A protein surface crowded with arginines poses two chemical problems at once: the charged tips need water or polar partners, while the carbon stems and flat faces offer surfaces to pack against. The site considered here, on the twitching motility protein PilT from Actinomycetes, sets such a cluster beside a helical surface of mixed polar and nonpolar character.

Target sequence: MSTIVYDAGALVAAEDGEERMWAIHKRVLARGVAPVVPATVLAEVWRGGRRQHRLGQFVQSCEVEGFSAESARAAGVLLSVAPHGVVDASVVECALRRACPCVTGNRSHLVDLAGTHRINIIDI

Starting binder, an 81-residue minibinder: SESNEEFSRVISEVAAVLKNPNLTYEQKMEAADEAFDEMDEIFDAADEEGEEVDEEEEQKVLNEQKELHKLYKKVLLEAAQ

A model of the two together, with the target as the first chain:
């Protein structure tokens, strides 16, 4: 069973308690799969403190994936053709490498970075 | 502080619900959702009142929250069975 990659918009939606994002998350877990959060994404949204209690609960059941040198090089290649940020590029790299869908609120950025590669997106 | 005491109380109450073997998954998730809403209300009230929070005290309740995260994860994964 393939996993799913969450971007920063997915984590913000979870932090805000948005029902659709939590429903997606619970369905993924019910299939016996831990969703993947790139560490770059976590760094973008995590600040610590008591107000991020929902985000902490959400991320506890995810796999946080470290940003390897190999992934950094691949993300940089994606950035060579699209003027977006390294965090978005790391999400696209992760989804392409794992051949899995991505949950995002920023489809256009991820499509730009994917270039000619096909990426399956679940909009939130 | 008043908000940290309330936060700790809510954590304890929902932890007891999540540990209760006589409750269904849906009952546990509903209680957790209500607890999360209550936490938001506690922090909103504290901000509105300008409450100051001691860093050492806050770290204590953040540690309690981390234990709640683990318990909540166990309940979420029960549905995967």

At the start, binder helix 1 meets the target's Arg50, and helix 2 faces its Arg51, His53 and Arg54. Helix 3 runs from the target's Gly49 past Gln57 and Gln60 to Leu29 and Ala30. None of these binders has been made or tested, and all structures and outcomes are computed. Each round makes one or more substitutions in the best design so far, called the incumbent, and compares the result with it.

## Round 1: A46I

Binder Ala46, in helix 2, only grazes the target's Arg50. A46I replaces its methyl group with a larger, branched side chain. The predicted outcome is a large loss of affinity, and the starting design stays.

The variant cannot be placed on the target with confidence, so there are no new contacts to interpret. Isoleucine may be too bulky here, but that is a guess.

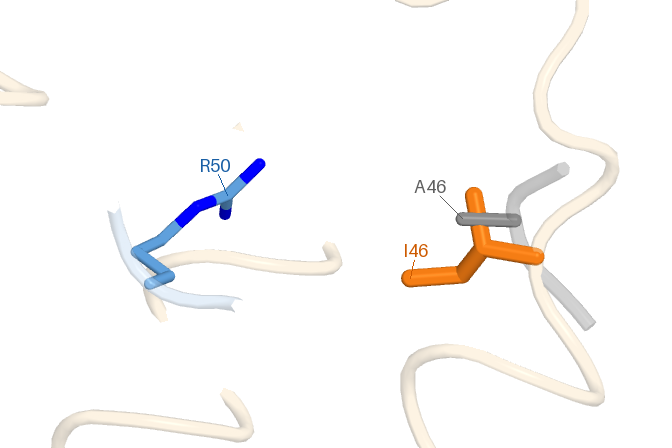
A46I beside target Arg50, with the old side chain in gray, the new one in orange and the target in blue. Only one of the repeated predictions is pictured each time, with dashes for its possible hydrogen bonds; the text goes by what most predictions agree on, which may be fewer bonds.

## Round 2: D37F

Binder Asp37 forms a salt bridge with the target's Arg54, and D37F exchanges its carboxylate for an aromatic ring. This binder is predicted to bind far more weakly than the incumbent and is dropped.

Phe37 finds no lasting partner. Binder Phe36 and Leu76 lose their packing with target His53 and Lys26, respectively, and a backbone hydrogen bond between binder Phe43 and target Arg51 disappears, although binder Glu58 gains contact with target Arg50. The charge pair probably helps position the whole binder.

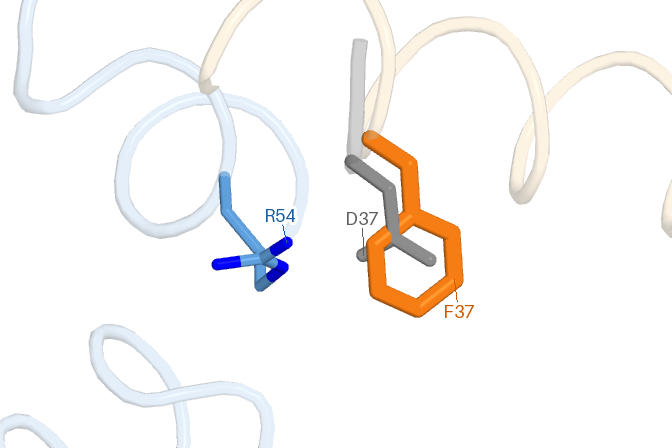
D37F shown with target Arg54.

## Round 3: Q65M and H69Q

Q65M and H69Q both alter helix 3, where binder Gln65 rests against target His53 and binder His69 covers target Gly56, Gln57 and Gln60. The computed verdict is that the pair stabilizes binding, and this variant becomes the incumbent.

Met65 and Gln69 keep those partners. Methionine may offer the histidine ring a better nonpolar surface, and flexible glutamine may fit the target helix more easily. Because they arrive together, neither can be given the credit.

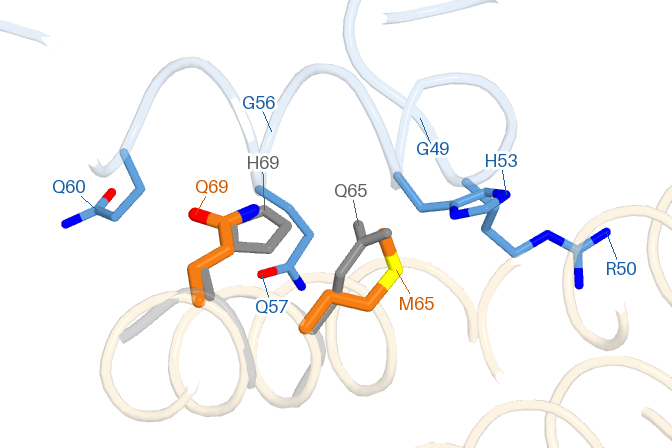
Q65M and H69Q among target Gly49, Arg50, His53, Gly56, Gln57 and Gln60.

## Round 4: F43V

In the incumbent, binder Phe43 lies against the target's Arg51. F43V trades its ring for a small branched group. The prediction is a gain of affinity, so F43V is carried forward with Q65M and H69Q.

Val43 touches both Arg50 and Arg51 of the target, and binder Val61 now reaches Arg50 too. A smaller side chain plausibly lets this target loop settle closer to the binder.

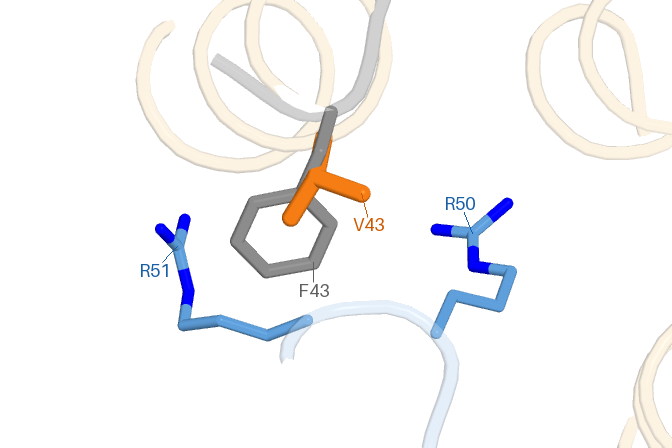
F43V with target Arg50 and Arg51.

## Round 5: D40E and K73Y

Binder Asp40 makes a hydrogen bond to target His53 and a salt bridge to Arg54, while binder Lys73 lies along target Gln60 and Ser61. D40E lengthens the acid, and K73Y introduces a ring. The variant is expected to bind far more weakly than the incumbent, which stays.

Glu40 keeps the salt bridge and still touches His53, but the hydrogen bond is gone, as is binder Phe36's contact with that histidine. Tyr73 keeps the lysine's partners. Disturbed geometry around His53 is a likely contributor, though this round cannot separate the substitutions.

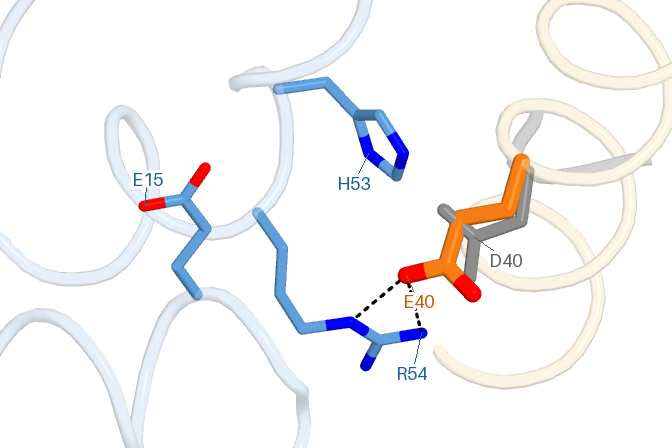
D40E with target Glu15, His53 and Arg54.

## Round 6: L76A

Binder Leu76, late in helix 3, nestles against the target's Lys26 and Leu29. L76A cuts it back to a methyl group. The change is modelled as strongly destabilizing for binding and is not kept.

Ala76 only brushes Leu29 and no longer reaches Lys26. The leucine apparently covers a nonpolar patch, formed by the target's leucine and the stem of its lysine, that alanine leaves exposed.

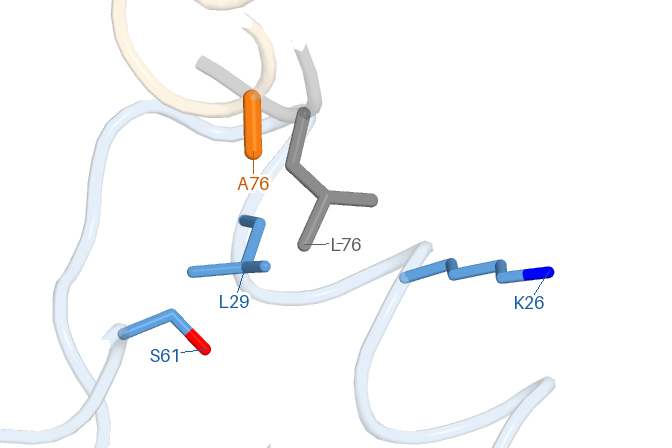
L76A with target Lys26, Leu29 and Ser61.

## Round 7: F7Y

Binder Phe7, in helix 1, contacts the target's Arg50 and His53. F7Y adds a hydroxyl to its ring. The predicted outcome is a loss of affinity, so phenylalanine stays.

Tyr7 still lies against Arg50 and gains a hydrogen bond to its backbone. However, it leaves His53, and binder Val61 and Met65 both lose Arg50. The new bond seems to cost more in packing than it returns.

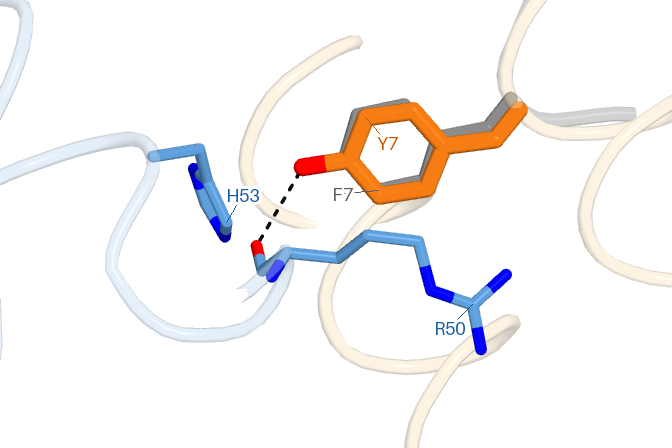
F7Y with target Arg50 and His53.

## Round 8: E78K

Binder Glu78 sits in helix 3 with no persistent target contact, and E78K reverses its charge. This binder is predicted to bind about as strongly as the incumbent, which is retained.

Lys78 has no regular partner on the target either. Even against a positively charged site, charge appears to matter little at this position outside the interface.

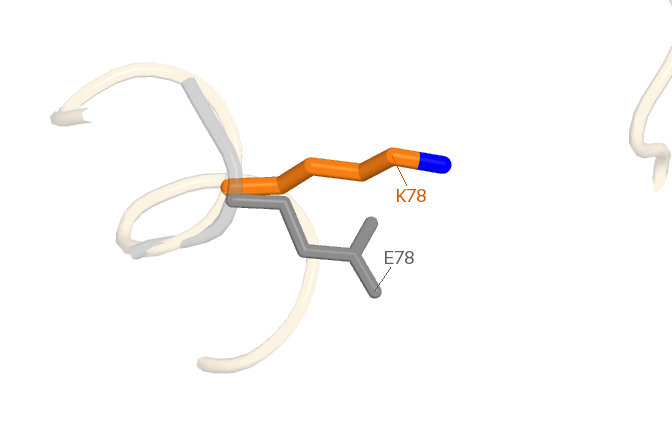
E78K, with no target residue near enough to be drawn.

## Round 9: L76M

L76M replaces binder Leu76, the partner of target Lys26 and Leu29, with an unbranched nonpolar residue of similar size. The computed verdict is that it destabilizes binding, and leucine remains.

Met76 holds Leu29 but loses Lys26. Alanine gives up more of this patch and suffers a larger predicted loss, which suggests that the position rewards a shape able to cover both target residues.

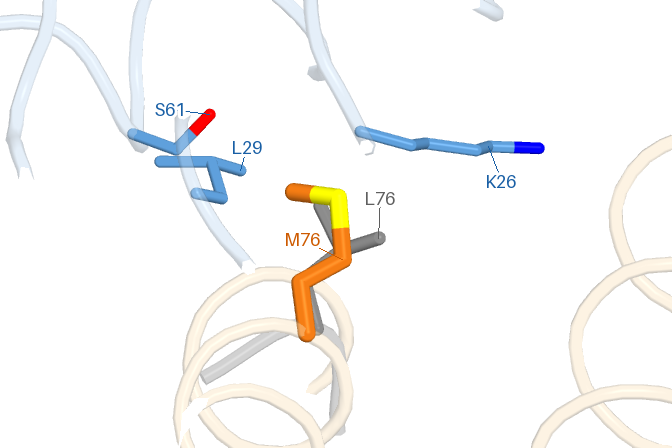
L76M with target Lys26, Leu29 and Ser61.

## Round 10: K73Y

K73Y now comes alone, replacing the binder lysine that lies along target Gln60 and Ser61. A loss of affinity is predicted, and the incumbent stands.

Tyr73 touches the same two residues, so the contacts do not explain the decline. It is smaller than in round 5, however, which suggests that D40E adds a penalty of its own in that pair.

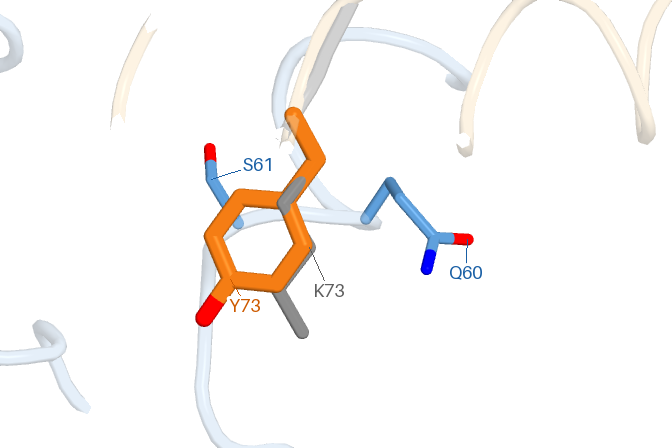
K73Y with target Gln60 and Ser61.

## Round 11: L68I

Binder Leu68, in helix 3, makes only glancing contact with the target's Gln57. L68I moves the side chain's branch nearer the backbone. The variant is expected to bind more weakly than the incumbent and is set aside.

Ile68 is just as marginal against Gln57, but binder Met65, a turn away, loses target Arg50. The effect may be indirect, with the new shape shifting its neighbours in the helix.

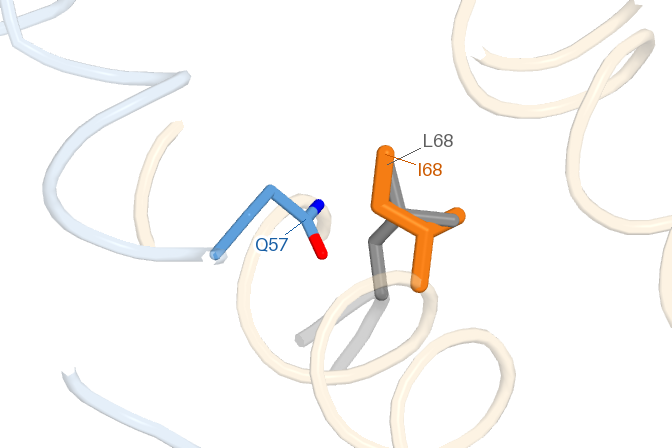
L68I with target Gln57.

## Round 12: F36T

Binder Phe36, in helix 2, spreads across the target's His53, Arg54 and Gln57. F36T puts a small polar residue there. The change is modelled as roughly neutral for binding, and the incumbent keeps phenylalanine.

Thr36 touches His53 and forms a hydrogen bond with Arg54, while binder Gln69 gains one to the His53 backbone. These polar interactions may offset the lost ring surface.

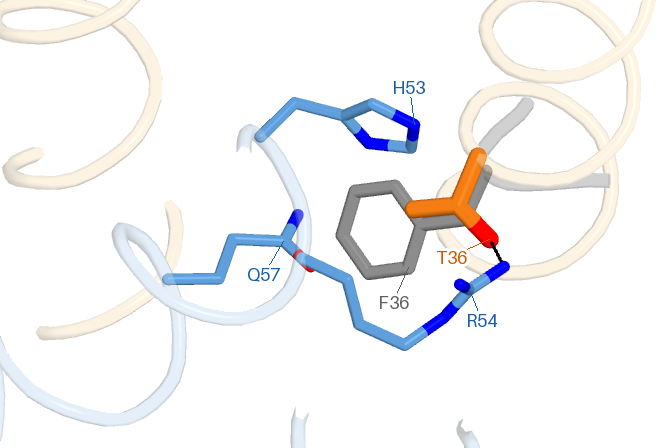
F36T with target His53, Arg54 and Gln57.

## Round 13: Q69Y and Y72K

Binder Gln69 covers target Gly56, Gln57 and Gln60, and binder Tyr72 leans on target Trp22 and Gln57. Q69Y and Y72K add a ring at the first position and remove one at the second. The predicted outcome is a large loss of affinity, and neither is kept.

Tyr69 retains its neighbours and hydrogen-bonds to the backbone of target His53. Lys72 hydrogen-bonds to Gln57 but leaves Trp22. Binder Glu58 gains a hydrogen bond to the backbone of target Arg50, yet binder Val61 and Met65 lose that arginine, and binder Phe36 loses target Arg54. Lost packing probably outweighs the added bonds, though each substitution's share is unknown.

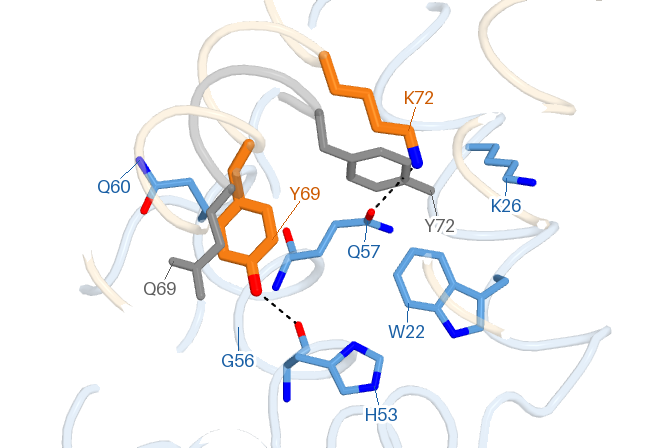
Q69Y and Y72K with target Trp22, Lys26, His53, Gly56, Gln57 and Gln60.

## Round 14: S3E

Binder Ser3, early in helix 1, hydrogen-bonds to the target's Arg50. S3E supplies a longer, negatively charged side chain. This binder is predicted to bind far more weakly than the incumbent, so serine stays.

Glu3 lies against Arg50 and forms a salt bridge with it, while binder Leu62 loses its contact with that arginine. Glutamate may draw Arg50 away from its nonpolar neighbours, a cost that an exposed charge pair need not repay.

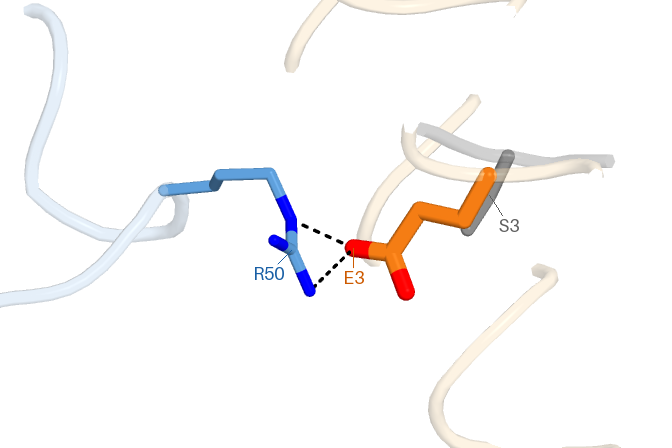
S3E with target Arg50.

## Round 15: F7D and L77G

Binder Phe7 contacts target Arg50 and His53, whereas binder Leu77 just skims target Leu29. F7D introduces an acid, and L77G removes a side chain from helix 3. The computed verdict is that the pair strongly destabilizes binding, and it is discarded.

Asp7 forms a salt bridge with Arg50 but leaves His53, and Gly77 has no stable target contact. Binder Ser3 gains a backbone hydrogen bond with Arg50, while binder Asn4 and Val43 lose their contacts with it. Either the missing ring or glycine's tendency to loosen helices could be responsible, or both.

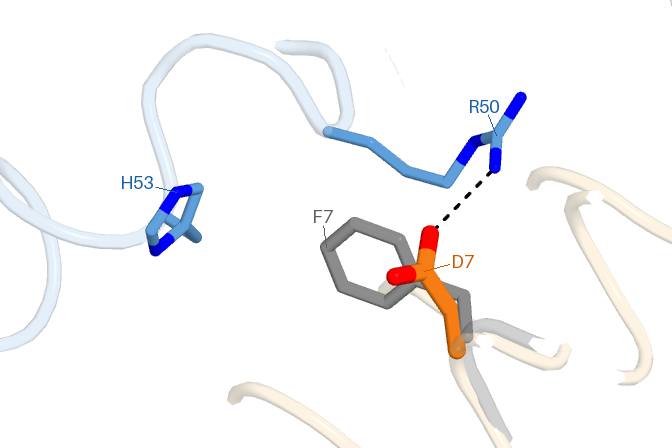
F7D with target Arg50 and His53.

## Round 16: N4Q

Binder Asn4 hydrogen-bonds to the target's Arg50, and N4Q extends its amide by one carbon. Essentially no change in affinity is predicted, and the incumbent stays.

Gln4 scarcely reaches Arg50, and binder Leu62 loses contact with it too. The hydrogen bond appears dispensable. Notice that the Leu62 contact also vanishes with S3E, so its loss alone is unlikely to explain that result.

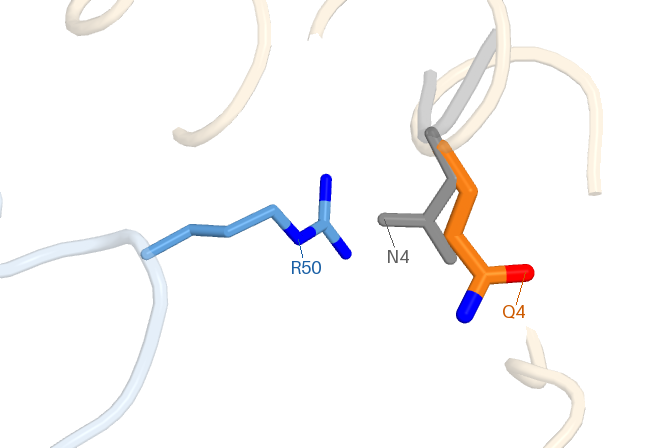
N4Q with target Arg50.

## Round 17: L62V

Binder Leu62, in helix 3, sits against Gly49 and Arg50 in the target's loop. L62V shortens it. The variant is expected to bind more weakly than the incumbent and is not adopted.

Val62 touches only Gly49. Reduced reach may contribute, but given round 16, valine's poorer fit to a helical backbone may matter as well.

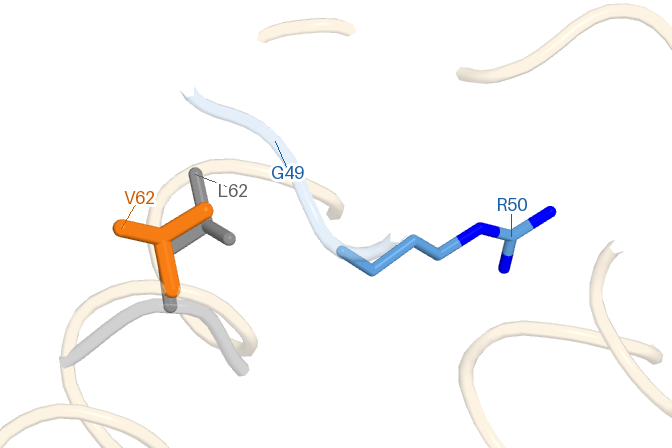
L62V with target Gly49 and Arg50.

## Round 18: V61P and Q69D

Binder Val61 contacts target Arg50, and binder Gln69 covers target Gly56, Gln57 and Gln60. V61P and Q69D place a proline and an acid in helix 3. Together they are modelled as strongly destabilizing for binding, and the incumbent remains.

Pro61 hardly meets Arg50, and binder Met65 loses it. Asp69 hydrogen-bonds to Gln57 and keeps Gln60 but leaves Gly56. Proline may distort the helix, and aspartate may be too short, but their effects cannot be separated.

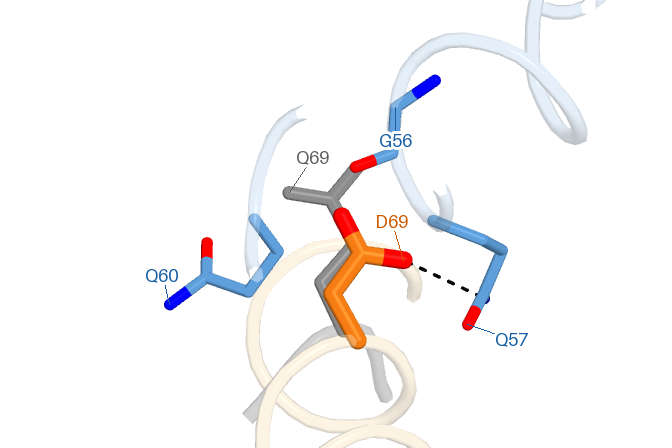
Q69D with target Gly56, Gln57 and Gln60.

## Round 19: A79P

Binder Ala79, near the end of helix 3, has no sustained contact with the target. A79P puts a proline there. The predicted outcome is a gain of affinity, and the variant becomes the incumbent.

Pro79 rests against the target's Ala30. So close to the end of the chain there is little helix left to disrupt, and the ring probably adds nonpolar contact at little structural cost.

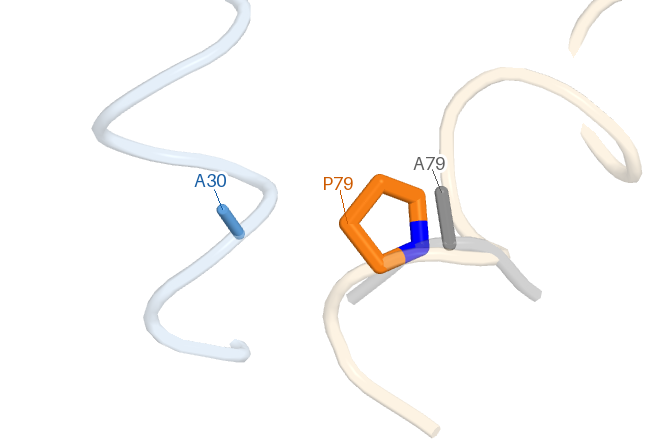
A79P with target Ala30.

## The resulting design

The best design overall carries F43V, Q65M, H69Q and A79P. It is predicted to bind far better than the starting design, and its interface is modelled with confidence.

Final sequence: SESNEEFSRVISEVAAVLKNPNLTYEQKMEAADEAFDEMDEIVDAADEEGEEVDEEEEQKVLNEMKELQKLYKKVLLEPAQ

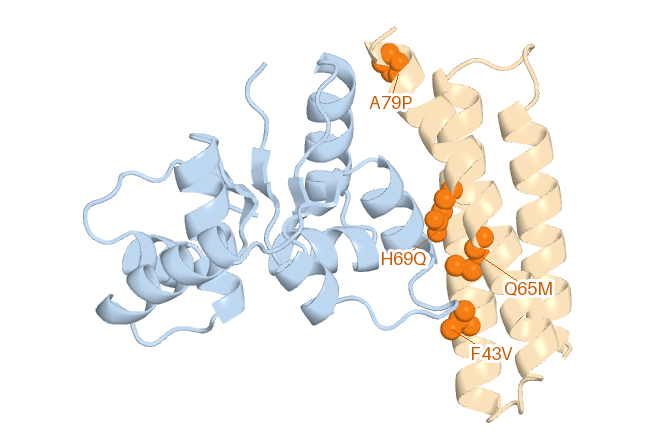
The whole final complex, with the target in pale blue, the binder in pale orange and the side chains that differ from the start as orange spheres.

## What this target wants

Around target Arg50, the predictions favor a mostly nonpolar surround of binder Phe7, a compact Val43, Val61, Leu62 and Met65, with small Ser3 supplying a hydrogen bond. The acids sit opposite the other arginines: binder Asp37 and Asp40 pair with target Arg54, and binder Asp44 and Asp47, which are never varied, pair with target Arg51. The short Asp40 also seems well suited to bonding with target His53.

Along helix 3, the predictions favor Lys73 against target Gln60 and Ser61, Leu76 across target Lys26 and Leu29, and Pro79 against target Ala30. Binder Gln69 over target Gly56 and Tyr72 against target Trp22 belong to the favored arrangement too, although the evidence for them, as for Met65, comes only from paired substitutions. Binder positions 4, 36 and 78 each tolerate the one alternative tried.

The predictions disfavor acids aimed at target Arg50 from helix 1, a hydroxyl on binder Phe7, extra bulk at binder position 46, removal of the acid at 37, and shortening or reshaping the leucines at 62, 68 and 76. Proline or glycine within helix 3, before its last few residues, is also suspect. Across this site, a new hydrogen bond or salt bridge brings no predicted gain when it comes at the expense of existing packing.